# Minibinder mutations against a VOC domain-containing protein

The target is a VOC domain-containing protein from Myxococcota.

Target sequence: MRNAPGSRALFLNLPVADLEATKAFFGGLGFDFEPRFTDARAAAMILNEGAWVMLLKREFFKTFTPRSLCETSAAVEALIAFEVGSRAEVDALTETAVAQGGQEARPPMEHGSFMYSRSFFDLDGHQWEVLYTDHEGLAGEQGAGSEDRP

Starting minibinder sequence: SSERYRRRLNIIFEAAELAFEKGSNSLKEVAVNKYAELAEEAAEDPDVDPEDVEEFIDEMEELLDEVEEEDDGYSPIVRPVKRKLRRVRRRLQ

The predicted pose of the binder on its target:
């Protein structure tokens, strides 16, 4: 059970300069926050049931590592990708992020007719990718992944 | 009354237990500090029985002692919270 797919929760921690501004930025994108793990130094943003992002004030983030924080104005350490339910949602999220002070990172990308993505830098220069995959082709890969499969 | 605080503290206590079971260190630290802050708030409320606050503190101290005994790498998270809880307990007396 704990070793099955989906049993390994992901907790991504990101340093942020202005926690209230960051909460407003991602709240405007439609993300919810878990109150039990949100306080003056941190906000627990829910991506899905098994994936959370802890947005931490920089001084709080530093207490968990002996290393210096990445200077995101000059460098990127990670590309954080998440899936959404449609191409329209990819566009809406990316455009909202830019309207709220983010910056589009790369031109939109397509792989055939079944994958579409856009990307943005958030207020702290962390790079996010929003993607949509047309699972119609992938549903054929799962064969009789029909409702009768146990 | 103590009942409203008890319900809120129980929710945060369960969050702390979950965080030490399978959460990141930032979740652990947030949960235990939120508990201590709410216990302090309860201690300052004249409508709350000090014995109930002492019980809330005892319960969290027991958890903190247990997790530190299993792994003293948690001492940087645990000890500041225990110090705050001791300060709160002193105010009850």
């Amino acid at each position: 059970m704990r070793n099955a797919p989906g049993s390994r929760a992901l907790f991504l921690n990101l340093p942020v300069a202005d926690l209230e501004a960051t909460k407003a930025f991602f709240g405007g994108l439609g993300f919810d926050f878990e109150p039990r793990f949100t306080d003056a130094r941190a906000a627990a943003m829910i991506l899905n049931e098994g994936a959370w992002v802890m947005l931490l004030k920089r001084e709080f983030f530093k207490t968990f590592t002996p290393r210096s924080l990445c200077e995101t104005s000059a460098a990127v350490e990670a590309l954080i990708a998440f899936e959404v339910g449609s191409r329209a949602e990819v566009d809406a999220l990316t455009e909202t992020a830019v309207a709220q002070g983010g910056q589009e990172a790369r031109p939109p990308m397509e792989h055939g007719s079944f994958m579409y993505s856009r990307s943005f830098f958030d207020l702290d220069g962390h790079q996010w990718e929003v993607l949509y995959t047309d699972h119609e082709g992938l549903a054929g890969e799962q064969g009789a992944g029909s409702e009768d499969r146990p | 009354s103590s009942e409203r605080y008890r319900r809120r503290l129980n929710i945060i206590f369960e969050a702390a237990e979950l965080a030490f079971e399978k959460g990141s260190n930032s979740l652990k630290e947030v949960a235990v500090n939120k508990y201590a802050e709410l216990a302090e708030e309860a201690a300052e409320d004249p409508d709350v029985d000090p014995e109930d606050v002492e019980e809330f503190i005892d319960e969290m101290e027991e958890l903190l002692d247990e997790v530190e005994e299993e792994d003293d790498g948690y001492s940087p998270i645990v000890r500041p919270v225990k110090r705050k809880l001791r300060r709160v307990r002193r105010r009850l007396q």

All structures here are computed, and every effect on binding comes from a calculated interface score rather than an experiment.

## Helix 2 and the loop before it

The first candidate carries E29Y+A31L in the binder's second helix, and it is predicted to bind much more weakly than the starting design. Originally, binder E29 lies against target F60 and F64, while binder A31 touches target F37. The mutated binder cannot be placed on the target with confidence, so its contacts are unknown. Both new side chains are larger and may crowd these aromatic rings, but either mutation could be responsible.

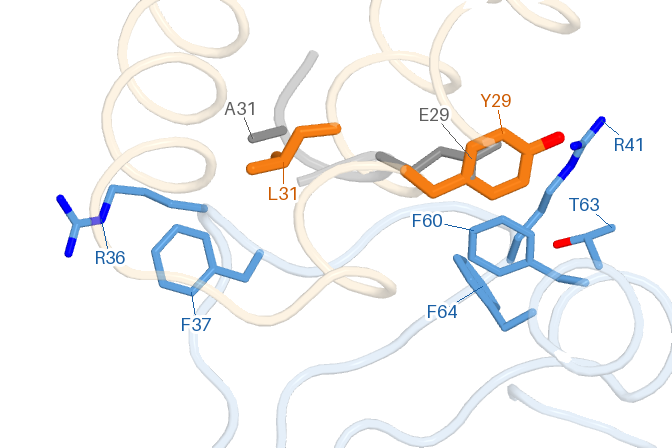
E29Y+A31L near target F37, F60 and F64, with old side chains in gray, new ones in orange and target residues in blue. Here and below, any dashes link polar atoms that lie close in one sampled model; the text counts only contacts that most of the models share.

G23F, in the loop between the binder's first two helices, has a negative predicted effect. G23 only grazes target F11, whereas the phenylalanine rests against both F11 and F37. However, binder L27 loses its own contact with target F11. The new ring may compete with an existing hydrophobic anchor, or the loop may need the backbone freedom of glycine. The starting design remains the best so far.

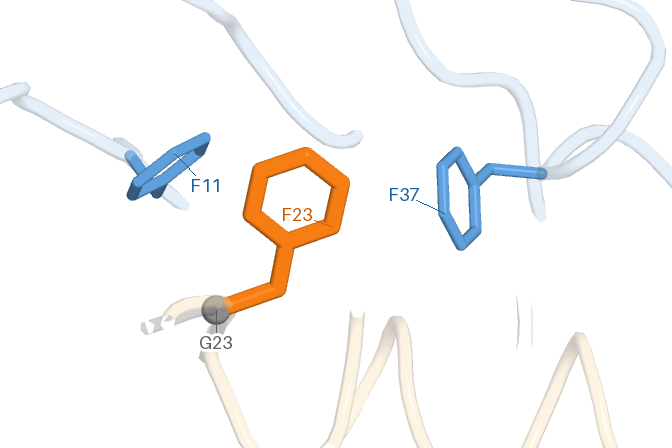
G23F with target F11 and F37.

With K22R+E29D, the modelled interaction gets stronger. In the loop, R22 makes only the marginal contact with target F11 that K22 made. In helix 2, D29 keeps the glutamate's contacts with target F60 and F64 and adds a salt bridge to target R41. Aspartate is one methylene shorter, which appears to put its carboxylate in a better place for the arginine. This is the likelier source of the gain, although neither mutation is tested alone. Both are carried forward.

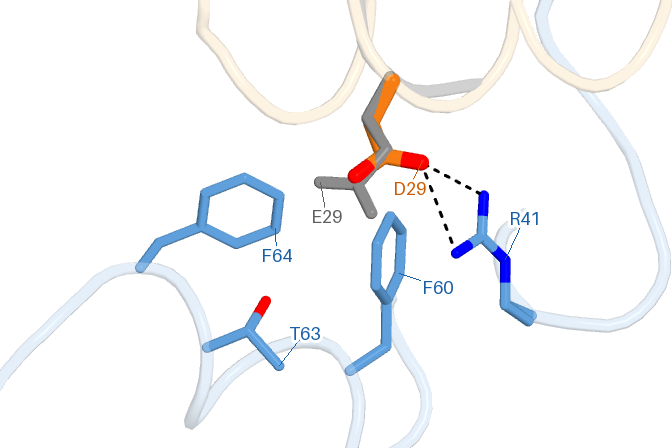
E29D with target R41, F60, T63 and F64.

L27M, in helix 2, is predicted to boost binding further. Leucine and methionine touch the same hydrophobic cluster of target F11, F37, W52 and M54, so the contacts alone do not explain the difference. Methionine is unbranched and more flexible, and its sulfur interacts well with aromatic rings, which may let it settle more closely into this site. The best design so far now carries K22R+L27M+E29D.

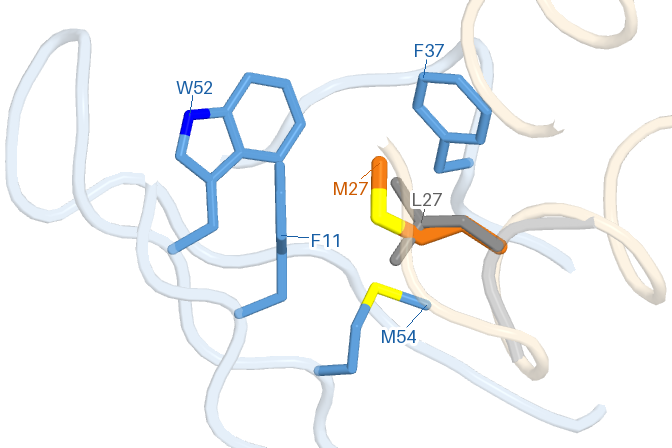
L27M with target F11, F37, W52 and M54.

## Helix 1 and the loop after it

The candidate with I11D+G23W is far inferior by the score to the best design so far. Binder I11, in helix 1, lies against target R36, and the aspartate keeps that contact while adding a salt bridge. In the loop, W23 reaches target F11, F37 and W52, where glycine has almost no contact. These apparent gains do not account for the result. A large ring at position 23 may disturb the loop, consistent with G23F, but the loss of the hydrophobic isoleucine could also contribute. Neither mutation is kept.

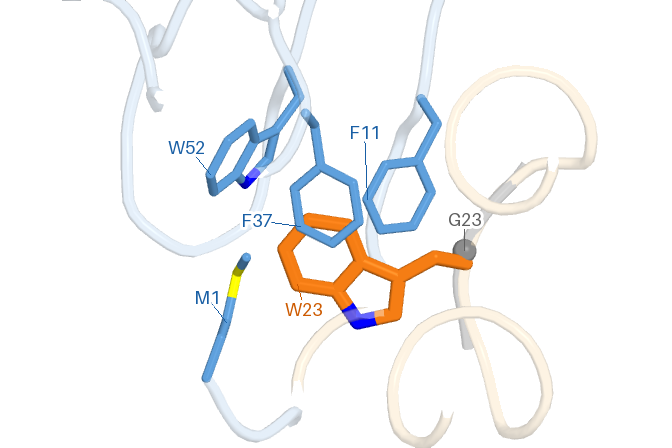
G23W with target M1, F11, F37 and W52.

A15D, one turn further along helix 1, is predicted to diminish binding. Like the alanine, D15 touches target R36 and F37, and it also forms a salt bridge with R36. Binder K34 gains hydrogen bonds to the backbone of target P35 and R36. At the same time, binder I11 loses contact with R36, and binder A19 and A31 both lose contact with F37. The larger, charged side chain seems to shift the helices against this target loop, giving up close nonpolar packing for polar interactions that do not repay it. Alanine stays.

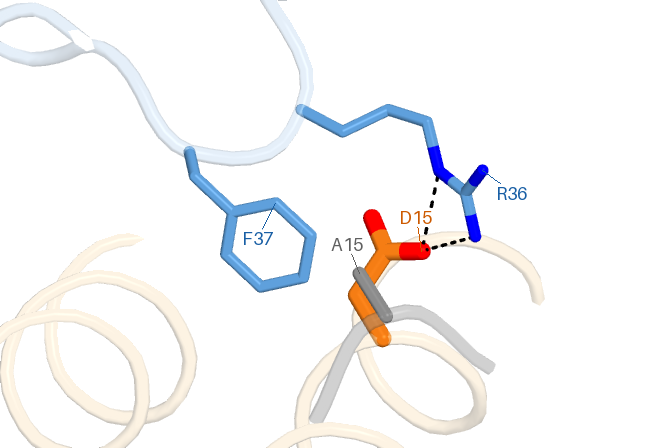
A15D with target R36 and F37.

## Helix 2 beside target D39 and R41

For D29L, the predicted effect is strongly negative. Binder D29 pairs with target R41 and touches F60 and F64, while leucine retains only the contact with F60. Two neighbouring phenylalanines might suggest a hydrophobic site, but leucine cannot pair with the arginine and does not even preserve the existing packing. The result supports the idea that a short acidic side chain suits this position, and D29 is retained.

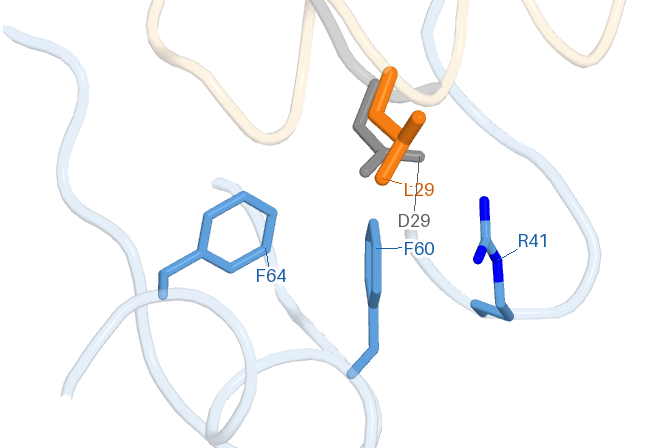
D29L with target R41, F60 and F64.

The K34A candidate is predicted to bind more weakly. Binder K34 lies along target R36 and D39 and donates a hydrogen bond to the backbone of T38. Alanine makes no lasting contact with the target, and binder S24 also loses its contact with target F11. Lysine probably helps because it combines a long aliphatic stem with an amino group able to reach a backbone carbonyl. A methyl group can do neither job, and K34 stays.

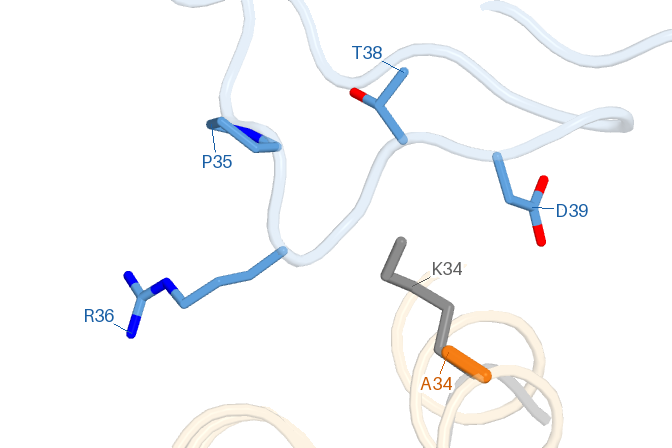
K34A with target P35, R36, T38 and D39.

N33M leaves the modelled interaction essentially unchanged. Binder N33 only brushes target R41, and methionine makes fuller contact with it. Position 33 seems to be at the margin of the interface, where a flexible chain is tolerated but extra nonpolar contact with an arginine is worth little. The mutation is not carried forward.

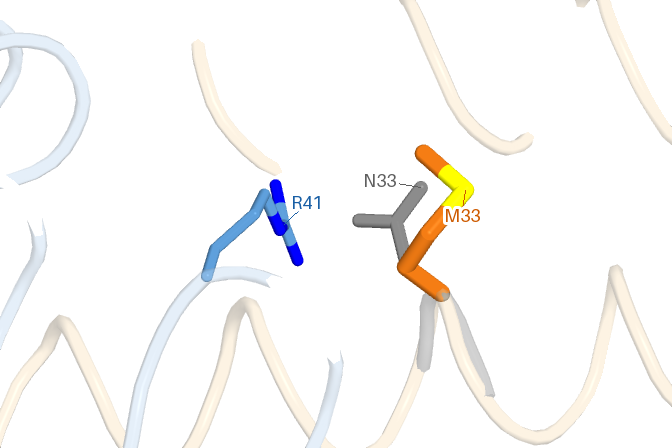
N33M with target R41.

N33Y, at the same position, is predicted to diminish binding sharply. No reliable arrangement of the complex emerges, so there are no new contacts to compare with the asparagine's light touch on target R41. Since methionine is tolerated, the problem may be the width and rigidity of the tyrosine ring, which could crowd R41 close to its salt bridge with binder D29. The best design so far keeps N33.

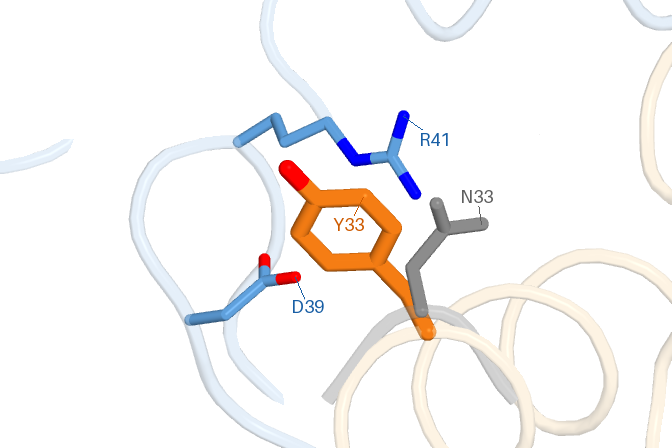
N33Y with target D39 and R41.

## Both helices at the target's aromatic surface

With S26L in helix 2, the modelled interaction gets much weaker. Binder S26 forms a hydrogen bond to target N13 while fitting against L56 and F64. The leucine candidate has no dependable position on the target. Leucine lacks the hydroxyl and needs considerably more room, so it plausibly both crowds the site and deprives N13 of a partner. Serine is retained.

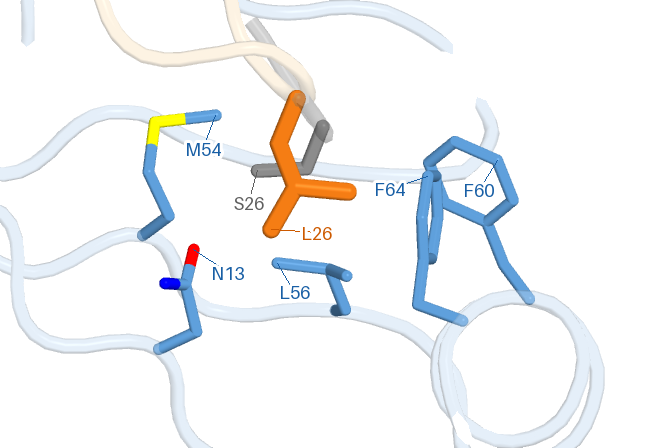
S26L with target N13, M54, L56, F60 and F64.

A19L, in helix 1, also has a large negative predicted effect. Both alanine and leucine touch target F37, so the larger residue finds no new partner. Elsewhere, binder K34 loses contact with target D39, and binder E37 comes close to D39, bringing two negative charges together. The added bulk against target F37 probably tilts the binder enough to spoil its fit farther along the interface. The mutation is dropped.

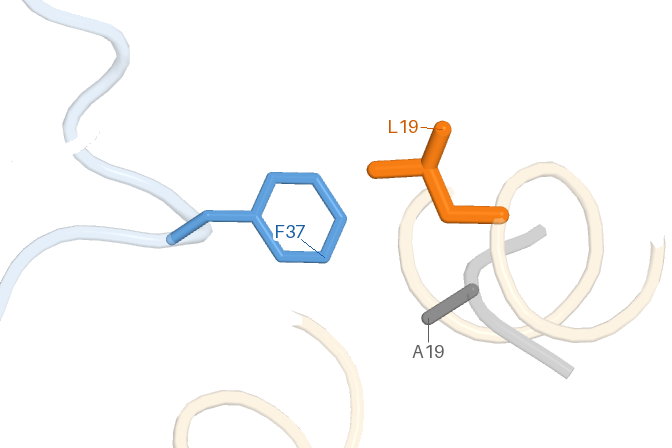
A19L with target F37.

The conservative pair S26T+D29N is much inferior by the score. Binder T26 keeps the hydrogen bond to target N13 and the contacts with L56 and F64. Binder N29 still touches target F60 and F64, but a neutral hydrogen bond to R41 replaces the salt bridge. Binder M27 also loses contact with target W52. The missing charge would fit the D29L result, and threonine's extra methyl group may nudge helix 2 out of place, but this candidate cannot separate the two explanations. Neither mutation is adopted.

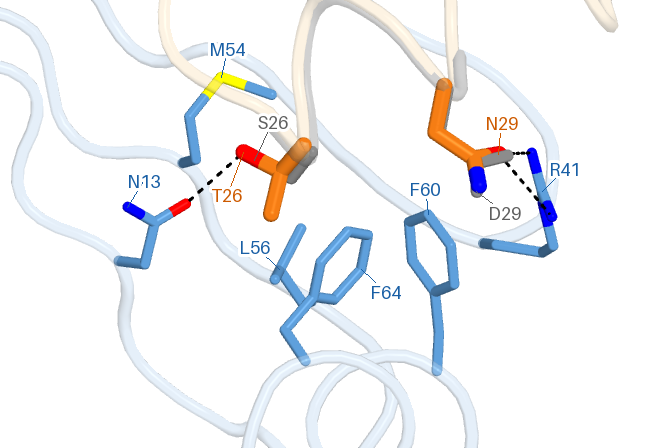
S26T+D29N with target N13, R41, M54, L56, F60 and F64.

## Position 30 and flanking contacts

I11V+V30L is predicted to bind far more weakly than the best design so far. In helix 1, valine preserves the isoleucine's contact with target R36. In helix 2, V30 sits among target F37, D39 and F60, whereas L30 touches F37, A42 and F60. Binder K34 gains hydrogen bonds to the backbone of target P35 and R36, but binder S24 loses target F11 and binder A31 loses target F37. This resembles the rearrangement with A15D and suggests that the longer leucine displaces helix 2, though a contribution from I11V cannot be excluded. Both are discarded.

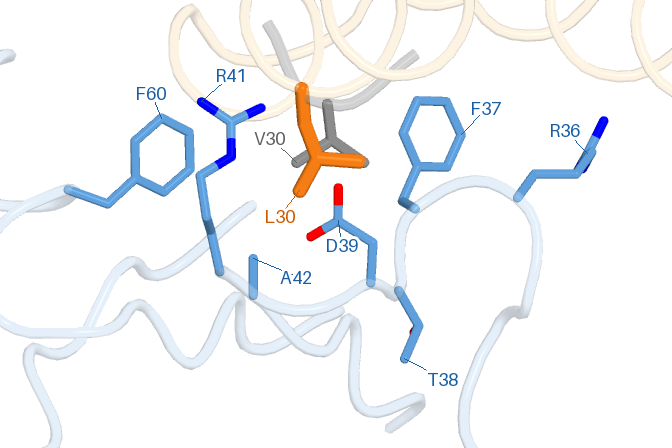
V30L with target F37, D39, A42, F60 and neighbouring residues.

For S26F+N33L, both in helix 2, the predicted effect is again strongly negative. The placement of the binder is too uncertain to assign contacts. Phenylalanine removes the hydroxyl that binder S26 offers target N13 and adds even more bulk than leucine, so S26L makes it a reasonable suspect. The effect of leucine at position 33, beside target R41, is not isolated. The best design so far is unchanged.

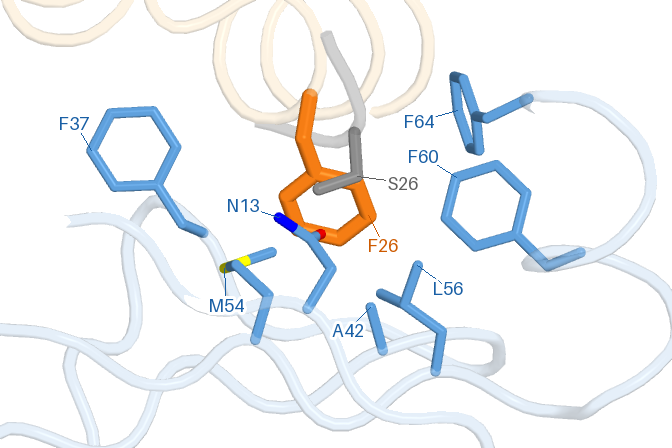
S26F, overlaid on the earlier design's pose, with target N13, M54, L56, F60, F64 and neighbouring residues.

V30W makes the modelled interaction far weaker, and no trustworthy binding geometry is obtained. The compact valine fits between target F37, D39 and F60, in a space that is probably too small for an indole ring. Because this mutation is made alone, it gives direct evidence that position 30 is sensitive to replacement. Valine stays.

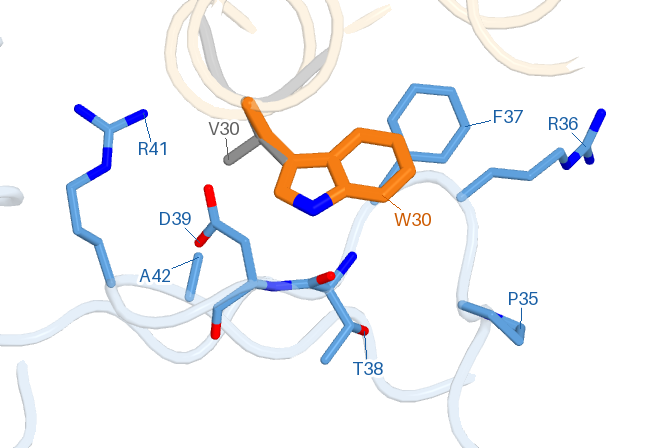
V30W, overlaid on the earlier design's pose, with target F37, T38, D39, R41, A42 and neighbouring residues.

S24V+V30E is predicted to diminish binding greatly. Before the mutations, binder S24 in the loop touches target F11, and V30 occupies its site among F37, D39 and F60. Afterwards the complex is too poorly defined to read. Glutamate would put a negative charge between aromatic rings and near the acidic D39, while a branched valine could strain the loop. Either may contribute, and neither is kept.

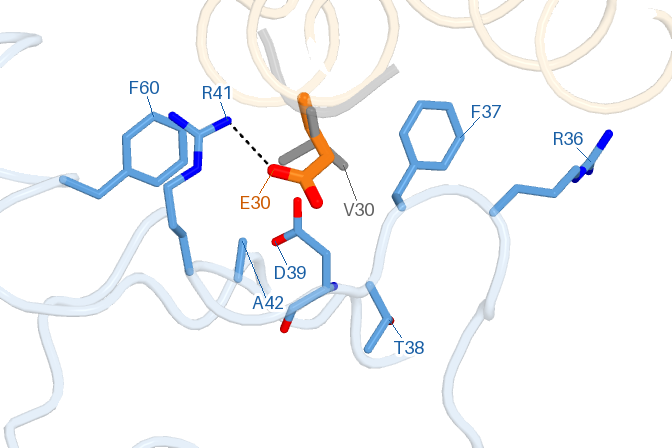
V30E with target F37, D39, R41, F60 and neighbouring residues.

## The resulting complex

The best design overall carries K22R+L27M+E29D. It is predicted to bind much more tightly than the starting design, and its interface is modelled with confidence.

Final minibinder sequence: SSERYRRRLNIIFEAAELAFERGSNSMKDVAVNKYAELAEEAAEDPDVDPEDVEEFIDEMEELLDEVEEEDDGYSPIVRPVKRKLRRVRRRLQ

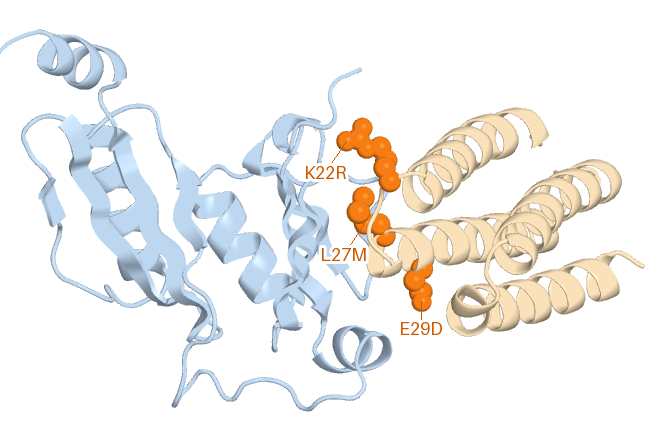
The whole final complex, with the target in pale blue, the binder in pale orange and the side chains that differ from the start as orange spheres.

## What the target wants from a binder

The predictions favor an interface carried mainly by helix 2. Position 27 suits a flexible hydrophobic side chain, with methionine preferred to leucine against target F11, F37, W52 and M54. Position 26 suits a small hydrogen-bonding residue, serine, facing target N13. Aspartate at 29 pairs with target R41 while touching F60 and F64, and a compact valine at 30 fits among target F37, D39 and F60. Lysine at 34 supplies the reach to bond with the backbone of target T38.

Around these positions, the models favor keeping side chains small: alanine at 15 and 19 against target F37, and glycine at 23 in the loop. Binder I11, S24, N25 and A31 provide supporting contacts, although none is varied alone. R22 is present in the best design without evidence of a benefit of its own.

The predictions argue against large side chains at 19, 23, 26 and 30, tyrosine at 33, and removing the charge at 29 or the long side chain at 34. Aspartates aimed at target R36 form salt bridges, yet neither candidate containing one is favored. On this target, an added contact is expected to help only when the surrounding fit survives, especially around target F11 and F37.